Fitting a nanobody to an HTH HARE-type domain

A protein surface that mixes greasy and charged side chains asks two things of a binder. The hydrocarbon has to be covered closely enough to push water away, and any charged group that loses water along the way needs a new polar partner. The site considered here, on an HTH HARE-type domain-containing protein from an Actinomycetes bacterium, poses both problems, with aromatic rings lying near an aspartate, a lysine and an arginine.

The target sequence, which may be one domain of the full protein, is: MDPREAALQVLRDDPEAELHWTVIWDRALKAGYVDPFTQAGARDEVVAALSAEARSGGIEKTSKGTYRLPRASPG

The starting nanobody is: QVQLVESGGGLVQAGGSLRLSCAASGSTEIIIWSGWYRQAPGKQRELVAAIILSGKILYADSVKGRFTLSRDNAKNTVYLQMNSLKPEDTAVYYCNVEILGEYWGQGTQVTVSS

Every structure and binding outcome here is a computed prediction, and nothing has been measured. Residues are numbered sequentially along each chain, without an antibody numbering scheme.

On the target, W21, T22, V23, W25, D26, L29, K30 and R43 lie in helices, while P36 and F37 sit in a loop. The starting nanobody meets them with all three of its binding loops, the CDRs. In CDR1, I32 rests on target W21 and T22, and W33 on target L29 and P36. In CDR2, I52, L53, S54 and K56 gather around target D26, L29 and K30, while L58 joins framework residues L47 and A60 against the target's loop. In CDR3, E98 forms a salt bridge with target R43. Each variant is made from the current lead, the best design so far, and compared with it. All mutations are in the nanobody.

The first variant, I32Y in CDR1, comes out ahead in the prediction. Tyrosine keeps the isoleucine's contacts with target W21 and T22 and extends them to W25. Other packing appears too: nanobody W33, L53 and S54 now meet target W25, V23 and K30, respectively. A broad, flat ring probably covers this tryptophan-rich patch better than a short, branched chain can. This variant becomes the current lead.

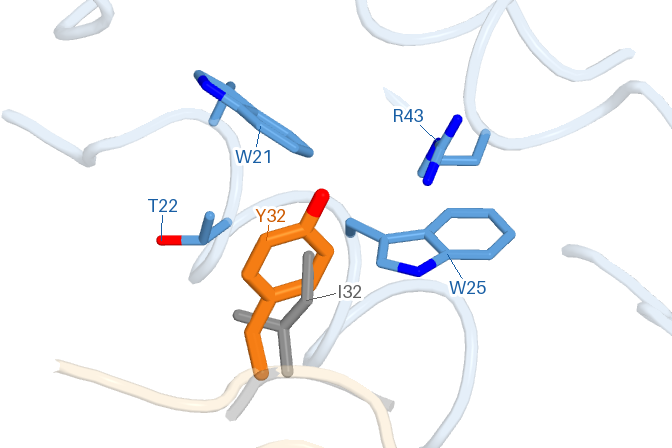
I32Y beside target W21, T22, W25 and R43, with the old side chain in gray, the new one in orange and target residues in blue. These views use one predicted model apiece and draw its polar contacts as dashes; the text counts only contacts that most of the models share.

L58V, in CDR2, is predicted to bind far more weakly. In the current lead, leucine lies against target F37. With valine, the prediction finds no reliable placement for the nanobody, so there are no new contacts to read. Valine is a carbon shorter and branches next to the backbone, and it may simply fall short of the target's loop. L58 stays.

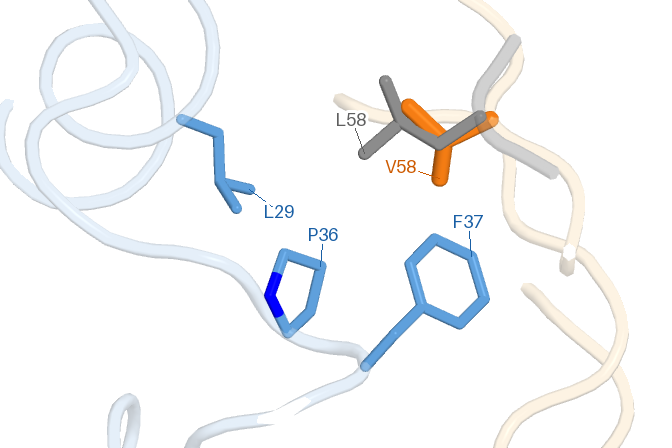
L58V with target L29, P36 and F37.

Y32L underperforms badly in silico. The tyrosine spans target W21, T22 and W25, whereas the leucine variant yields no trustworthy model of the complex. Leucine is thoroughly hydrophobic, so the result suggests that this patch needs a particular shape as well as a greasy surface. The lead keeps its tyrosine.

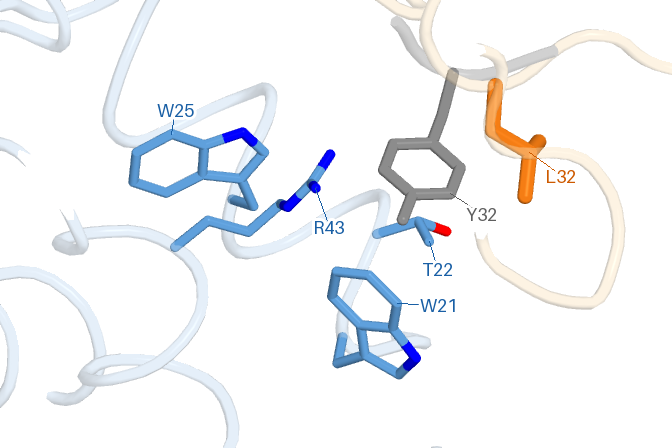
Y32L with target W21, T22, W25 and R43.

With S54W in CDR2, the nanobody is expected to be a much weaker binder. Serine hydrogen-bonds to target D26 through both its backbone and its hydroxyl, and also touches target K30. The tryptophan variant cannot be placed with confidence. A likely reason is that the large ring removes a well-positioned hydroxyl and crowds a spot where the loop runs close to the helix. Serine is retained.

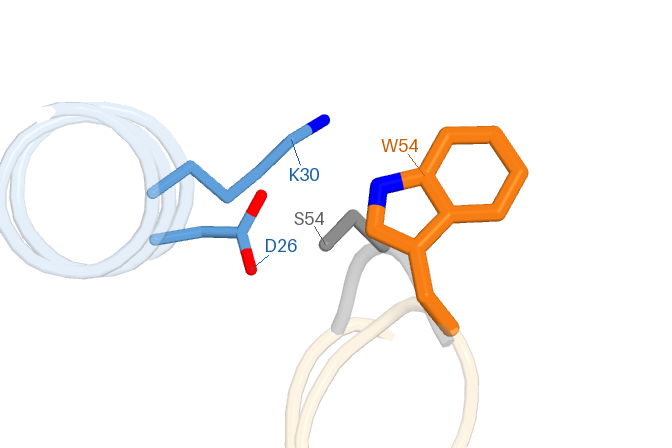
S54W with target D26 and K30.

I52T, in the same loop, comes out far behind in the prediction. Threonine makes a new hydrogen bond to target D26 but gives up the isoleucine's packing against target L29 and K30, and nanobody S54 loses its contact with that lysine too. The aspartate already has partners in the lead, so another hydrogen bond is probably poor payment for the lost hydrophobic contact. The mutation is dropped.

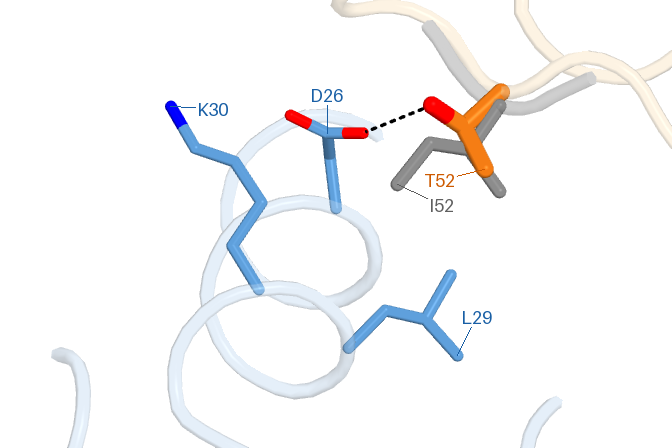
I52T with target D26, L29 and K30.

In CDR3, E98Q is predicted to improve binding. The glutamate lies against target R43 and forms a salt bridge with it, while glutamine, similar in size but neutral, holds it with a hydrogen bond. Nanobody W33 also loses its contact with target W25. These changes do not obviously add up to a gain, though one possibility is that a neutral amide costs less to withdraw from water than a carboxylate does. The current lead is now I32Y+E98Q.

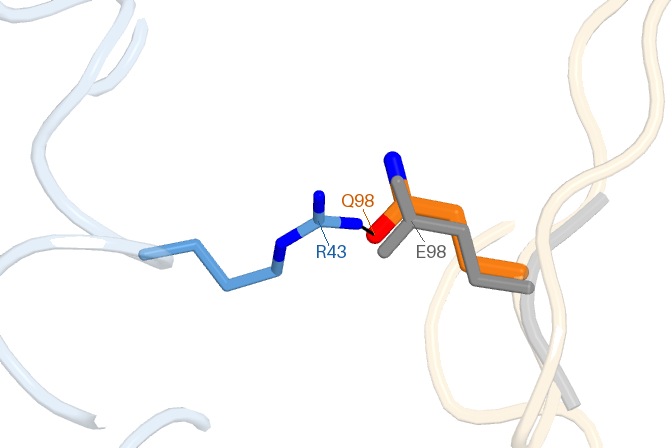
E98Q with target R43.

L100G, also in CDR3, outperforms the current lead in silico. Neither leucine nor glycine makes a consistent contact with the target here, and the only change elsewhere is the loss of a hydrogen bond from nanobody Y32 to target R43. The contacts therefore do not explain the gain. Glycine might let the loop adopt a more comfortable shape, but that is conjecture. L100G is carried forward with I32Y+E98Q.

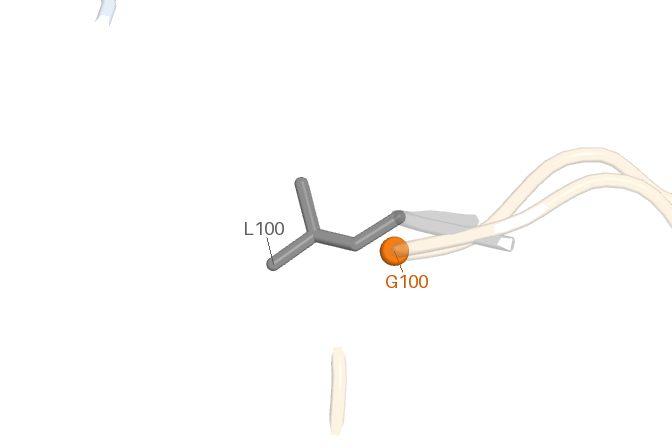
L100G, with no target residue near enough to be drawn.

K56L, in CDR2, leaves predicted binding about the same. In this lead the lysine rests against target K30, and leucine does likewise. Much of a lysine side chain is hydrocarbon, which may be why leucine can stand in for it. With no clear gain, the lead keeps K56.

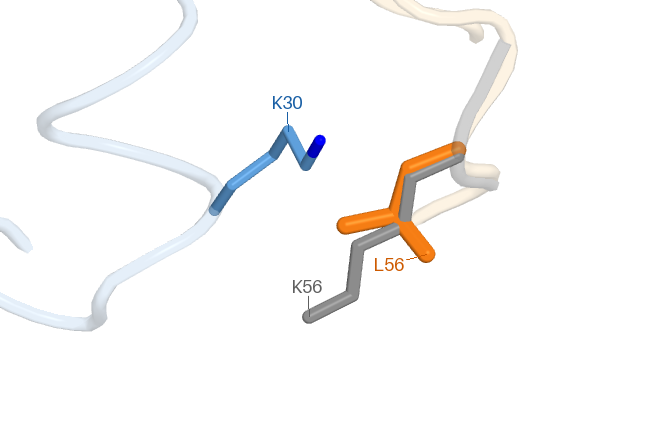
K56L with target K30.

Q98K is predicted to impair binding. Lysine still lies against target R43, but the glutamine's hydrogen bond gives way to a positive charge close to the positive arginine. Elsewhere, nanobody Y32 gains a hydrogen bond to that arginine and I52 gains contact with target D26, while nanobody L53 loses target V23. Repulsion between like charges is the simplest reading of the setback, and Q98 remains.

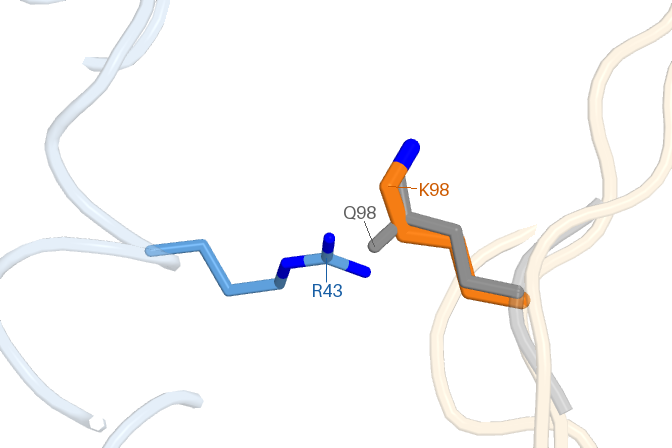
Q98K with target R43.

The CDR2 variant L53F is expected to be a far weaker binder. Its backbone hydrogen bond to target D26 survives, as does its packing on that residue, but phenylalanine does not reproduce the leucine's contact with target V23. The rigid ring seems unable to settle where the branched chain fits, so a larger side chain ends up reaching less of the helix. Leucine is kept.

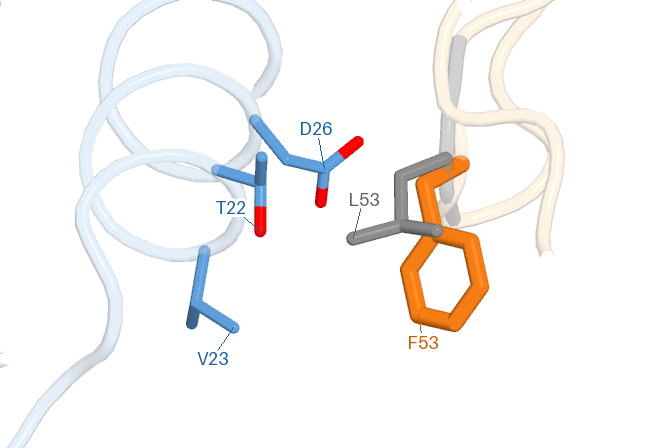
L53F with target T22, V23 and D26.

Y32I, which restores the starting residue, comes out behind in the prediction. In the current lead, tyrosine touches target W21, T22, W25 and R43. Isoleucine reaches only W21 and T22, and a salt bridge between nanobody E102 and target R43 disappears as well. The ring's longer reach apparently still matters after the changes in CDR3, and the reversal is discarded.

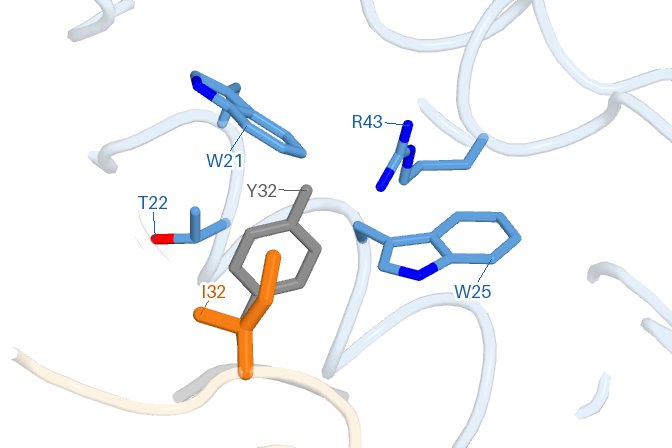
Y32I with target W21, T22, W25 and R43.

Y32L, now made alongside E98Q+L100G, is predicted to bind much more weakly. Leucine holds none of the tyrosine's contacts with target W21, T22, W25 and R43, and finds no lasting replacement. It fares worse than its isomer isoleucine, which hints that the position of the branch matters here as well as size. The lead is unchanged.

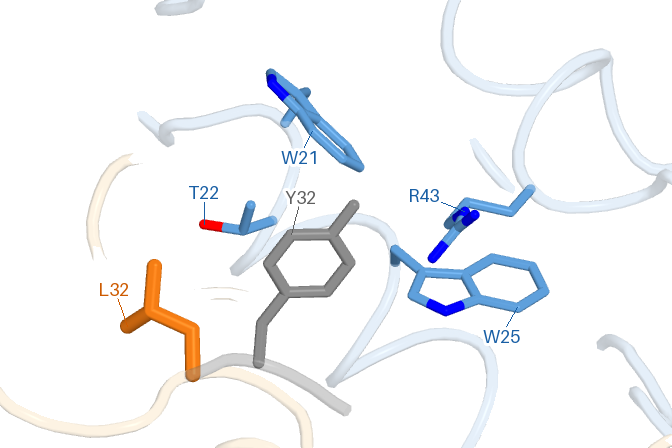
Y32L beside target W21, T22, W25 and R43.

I30G, in CDR1, is predicted to bind more tightly. Position 30 has no persistent contact with the target before or after the mutation, but nearby Y32 regains its hydrogen bond to target R43. Glycine allows backbone angles that isoleucine resists, so it may help the loop present the tyrosine. The current lead becomes I30G+I32Y+E98Q+L100G.

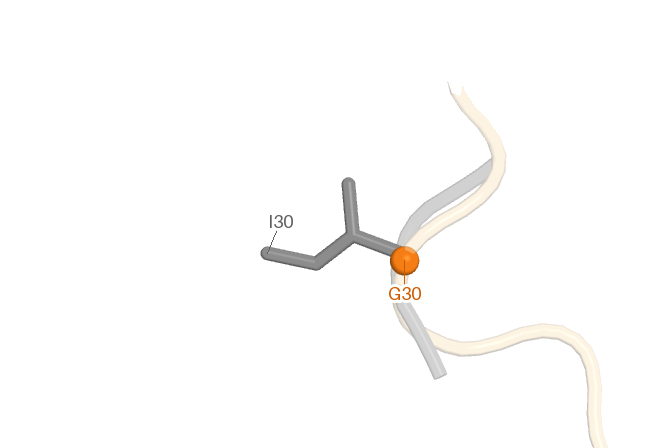
I30G, with no target residue close enough to appear.

Y32N underperforms in silico by a wide margin. Tyrosine covers target W21, T22, W25 and R43 and hydrogen-bonds to the arginine, whereas asparagine touches only T22. Nanobody L53 also parts from target V23. Asparagine can form hydrogen bonds, but it presumably lacks both the length to reach the arginine and the surface to cover the tryptophans. Y32 stays.

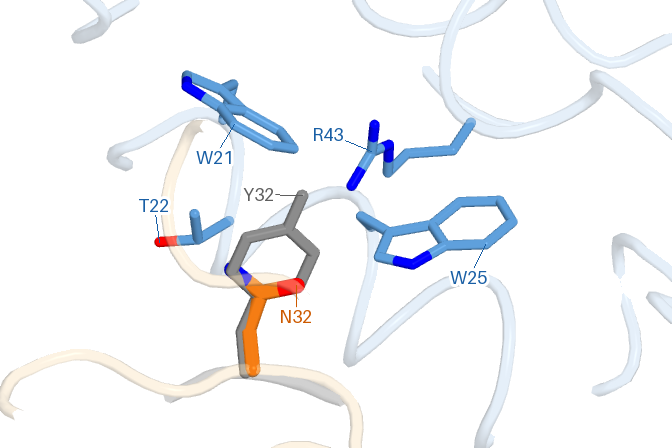
Y32N with target W21, T22, W25 and R43.

K56L, repeated on the lead that carries I30G, comes out roughly level in the prediction. This time the lysine has a hydrogen bond to the backbone of target K30 in addition to packing against that residue. Leucine preserves only the packing, which suggests that the hydrogen bond contributes little on balance. The mutation is not adopted.

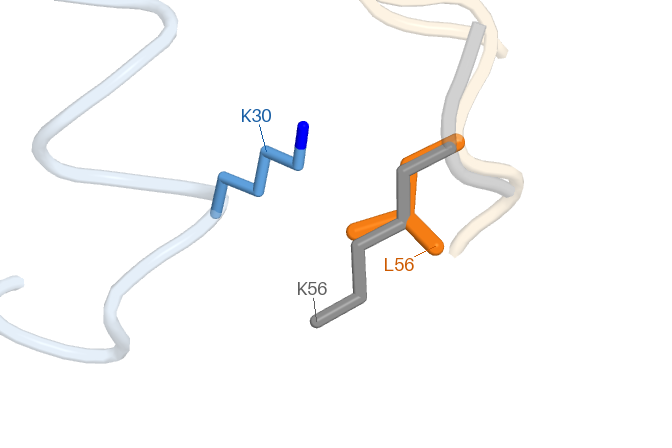
K56L beside target K30.

L58Y is predicted to impair binding severely. Tyrosine retains the leucine's contacts with target P36 and F37, and it also lies against target L29 and hydrogen-bonds to its backbone. The only loss is between nanobody L53 and target V23, so the contacts alone hardly account for so large a drop. The extra bulk may shift CDR2 out of its preferred position. Together with L58V, this points to a narrow tolerance for size and shape, and leucine remains.

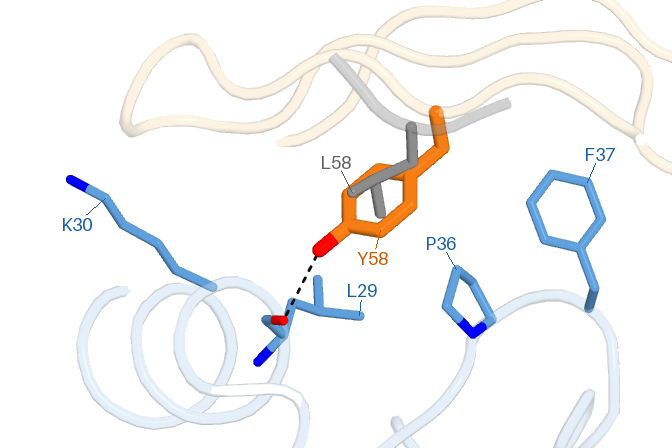
L58Y with target L29, K30, P36 and F37.

Y32I, this time with G30 in the same loop, is expected to be a weaker binder. Isoleucine again meets target W21 and T22 but misses W25 and R43, and it has no hydroxyl to offer the arginine. Nanobody L53 loses target V23, and nanobody E102 loses its salt bridge to target R43. The tyrosine may thus help seat other parts of the interface, and it is kept.

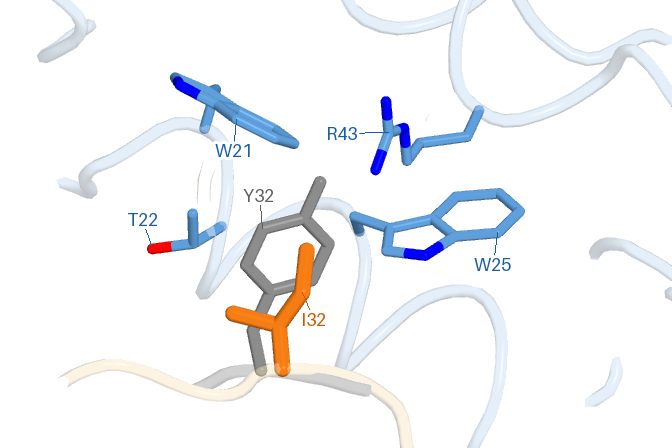
Y32I beside target W21, T22, W25 and R43.

Y59V, in CDR2, makes little difference in silico. Tyrosine and valine both only graze target F37, although the neighboring L58 loses contact with target P36 in the variant. A side chain so marginal to the interface probably has more freedom to vary. The lead retains Y59.

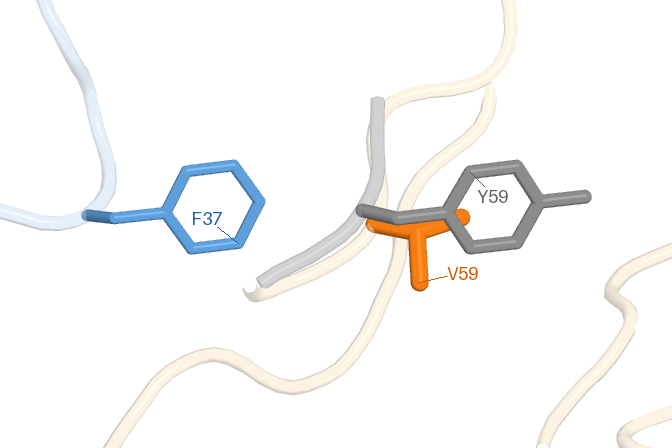
Y59V with target F37.

S54I comes out far behind in the prediction. The backbone hydrogen bond to target D26 persists, but the hydroxyl's bond is replaced by packing against target D26 and K30. Losses spread further: nanobody Y32 no longer hydrogen-bonds to target R43, and nanobody L53 and K56 stop packing against target V23 and K30, respectively. As with tryptophan, a bulkier, largely nonpolar group seems a poor neighbor for the aspartate. Serine stays.

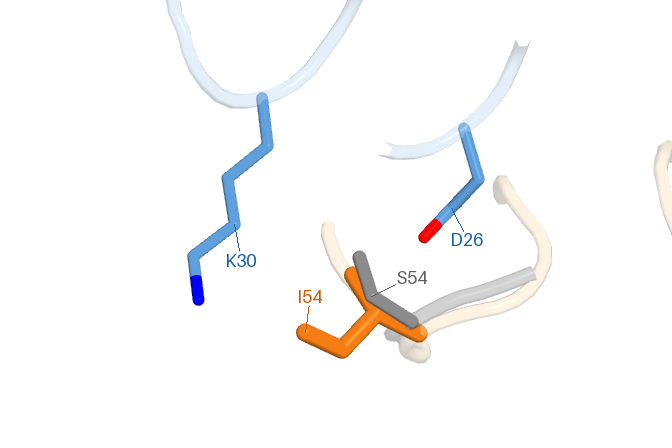
S54I with target D26 and K30.

The best design overall is therefore I30G+I32Y+E98Q+L100G. It is predicted to bind far more tightly than the starting nanobody, and its interface is modelled with confidence.

Its sequence is: QVQLVESGGGLVQAGGSLRLSCAASGSTEGIYWSGWYRQAPGKQRELVAAIILSGKILYADSVKGRFTLSRDNAKNTVYLQMNSLKPEDTAVYYCNVQIGGEYWGQGTQVTVSS

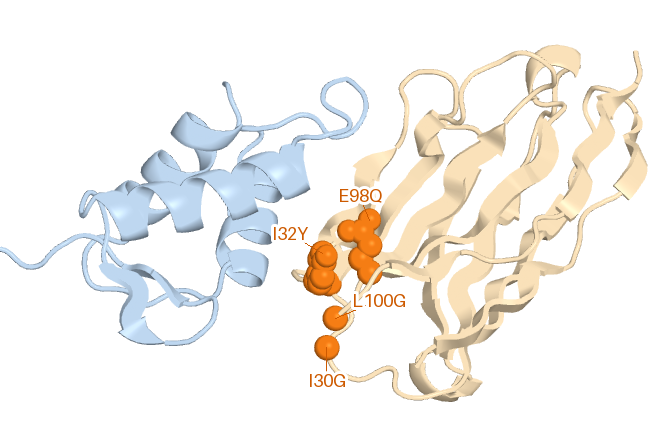
The whole final complex, with the target in pale blue, the nanobody in pale orange and the side chains that differ from the start as orange spheres.

Against this target, the predictions favor a tyrosine at nanobody position 32, where its ring covers target W21, T22 and W25 and its hydroxyl can reach R43. Isoleucine does worse there, and leucine and asparagine much worse. At position 98, facing the same arginine, they prefer neutral glutamine to either glutamate or lysine, while nanobody E102 supplies a salt bridge. They also favor glycine at positions 30 and 100, presumably for indirect reasons, since neither has a steady hold on the target.

In CDR2, the predictions favor a close fit: isoleucine at 52 against target L29 and K30, leucine at 53 against target V23 and D26, a small serine at 54 to hydrogen-bond to that aspartate, and leucine at 58 on target P36 and F37. Nanobody W33, L47 and A60 complete the hydrophobic cover but are untested, and positions 56 and 59 each tolerate the one substitute tried. The changes to avoid, as modelled, are added bulk at 53, 54 or 58, a shorter chain at 58, a polar residue in place of the packing at 52, and a positive charge next to target R43.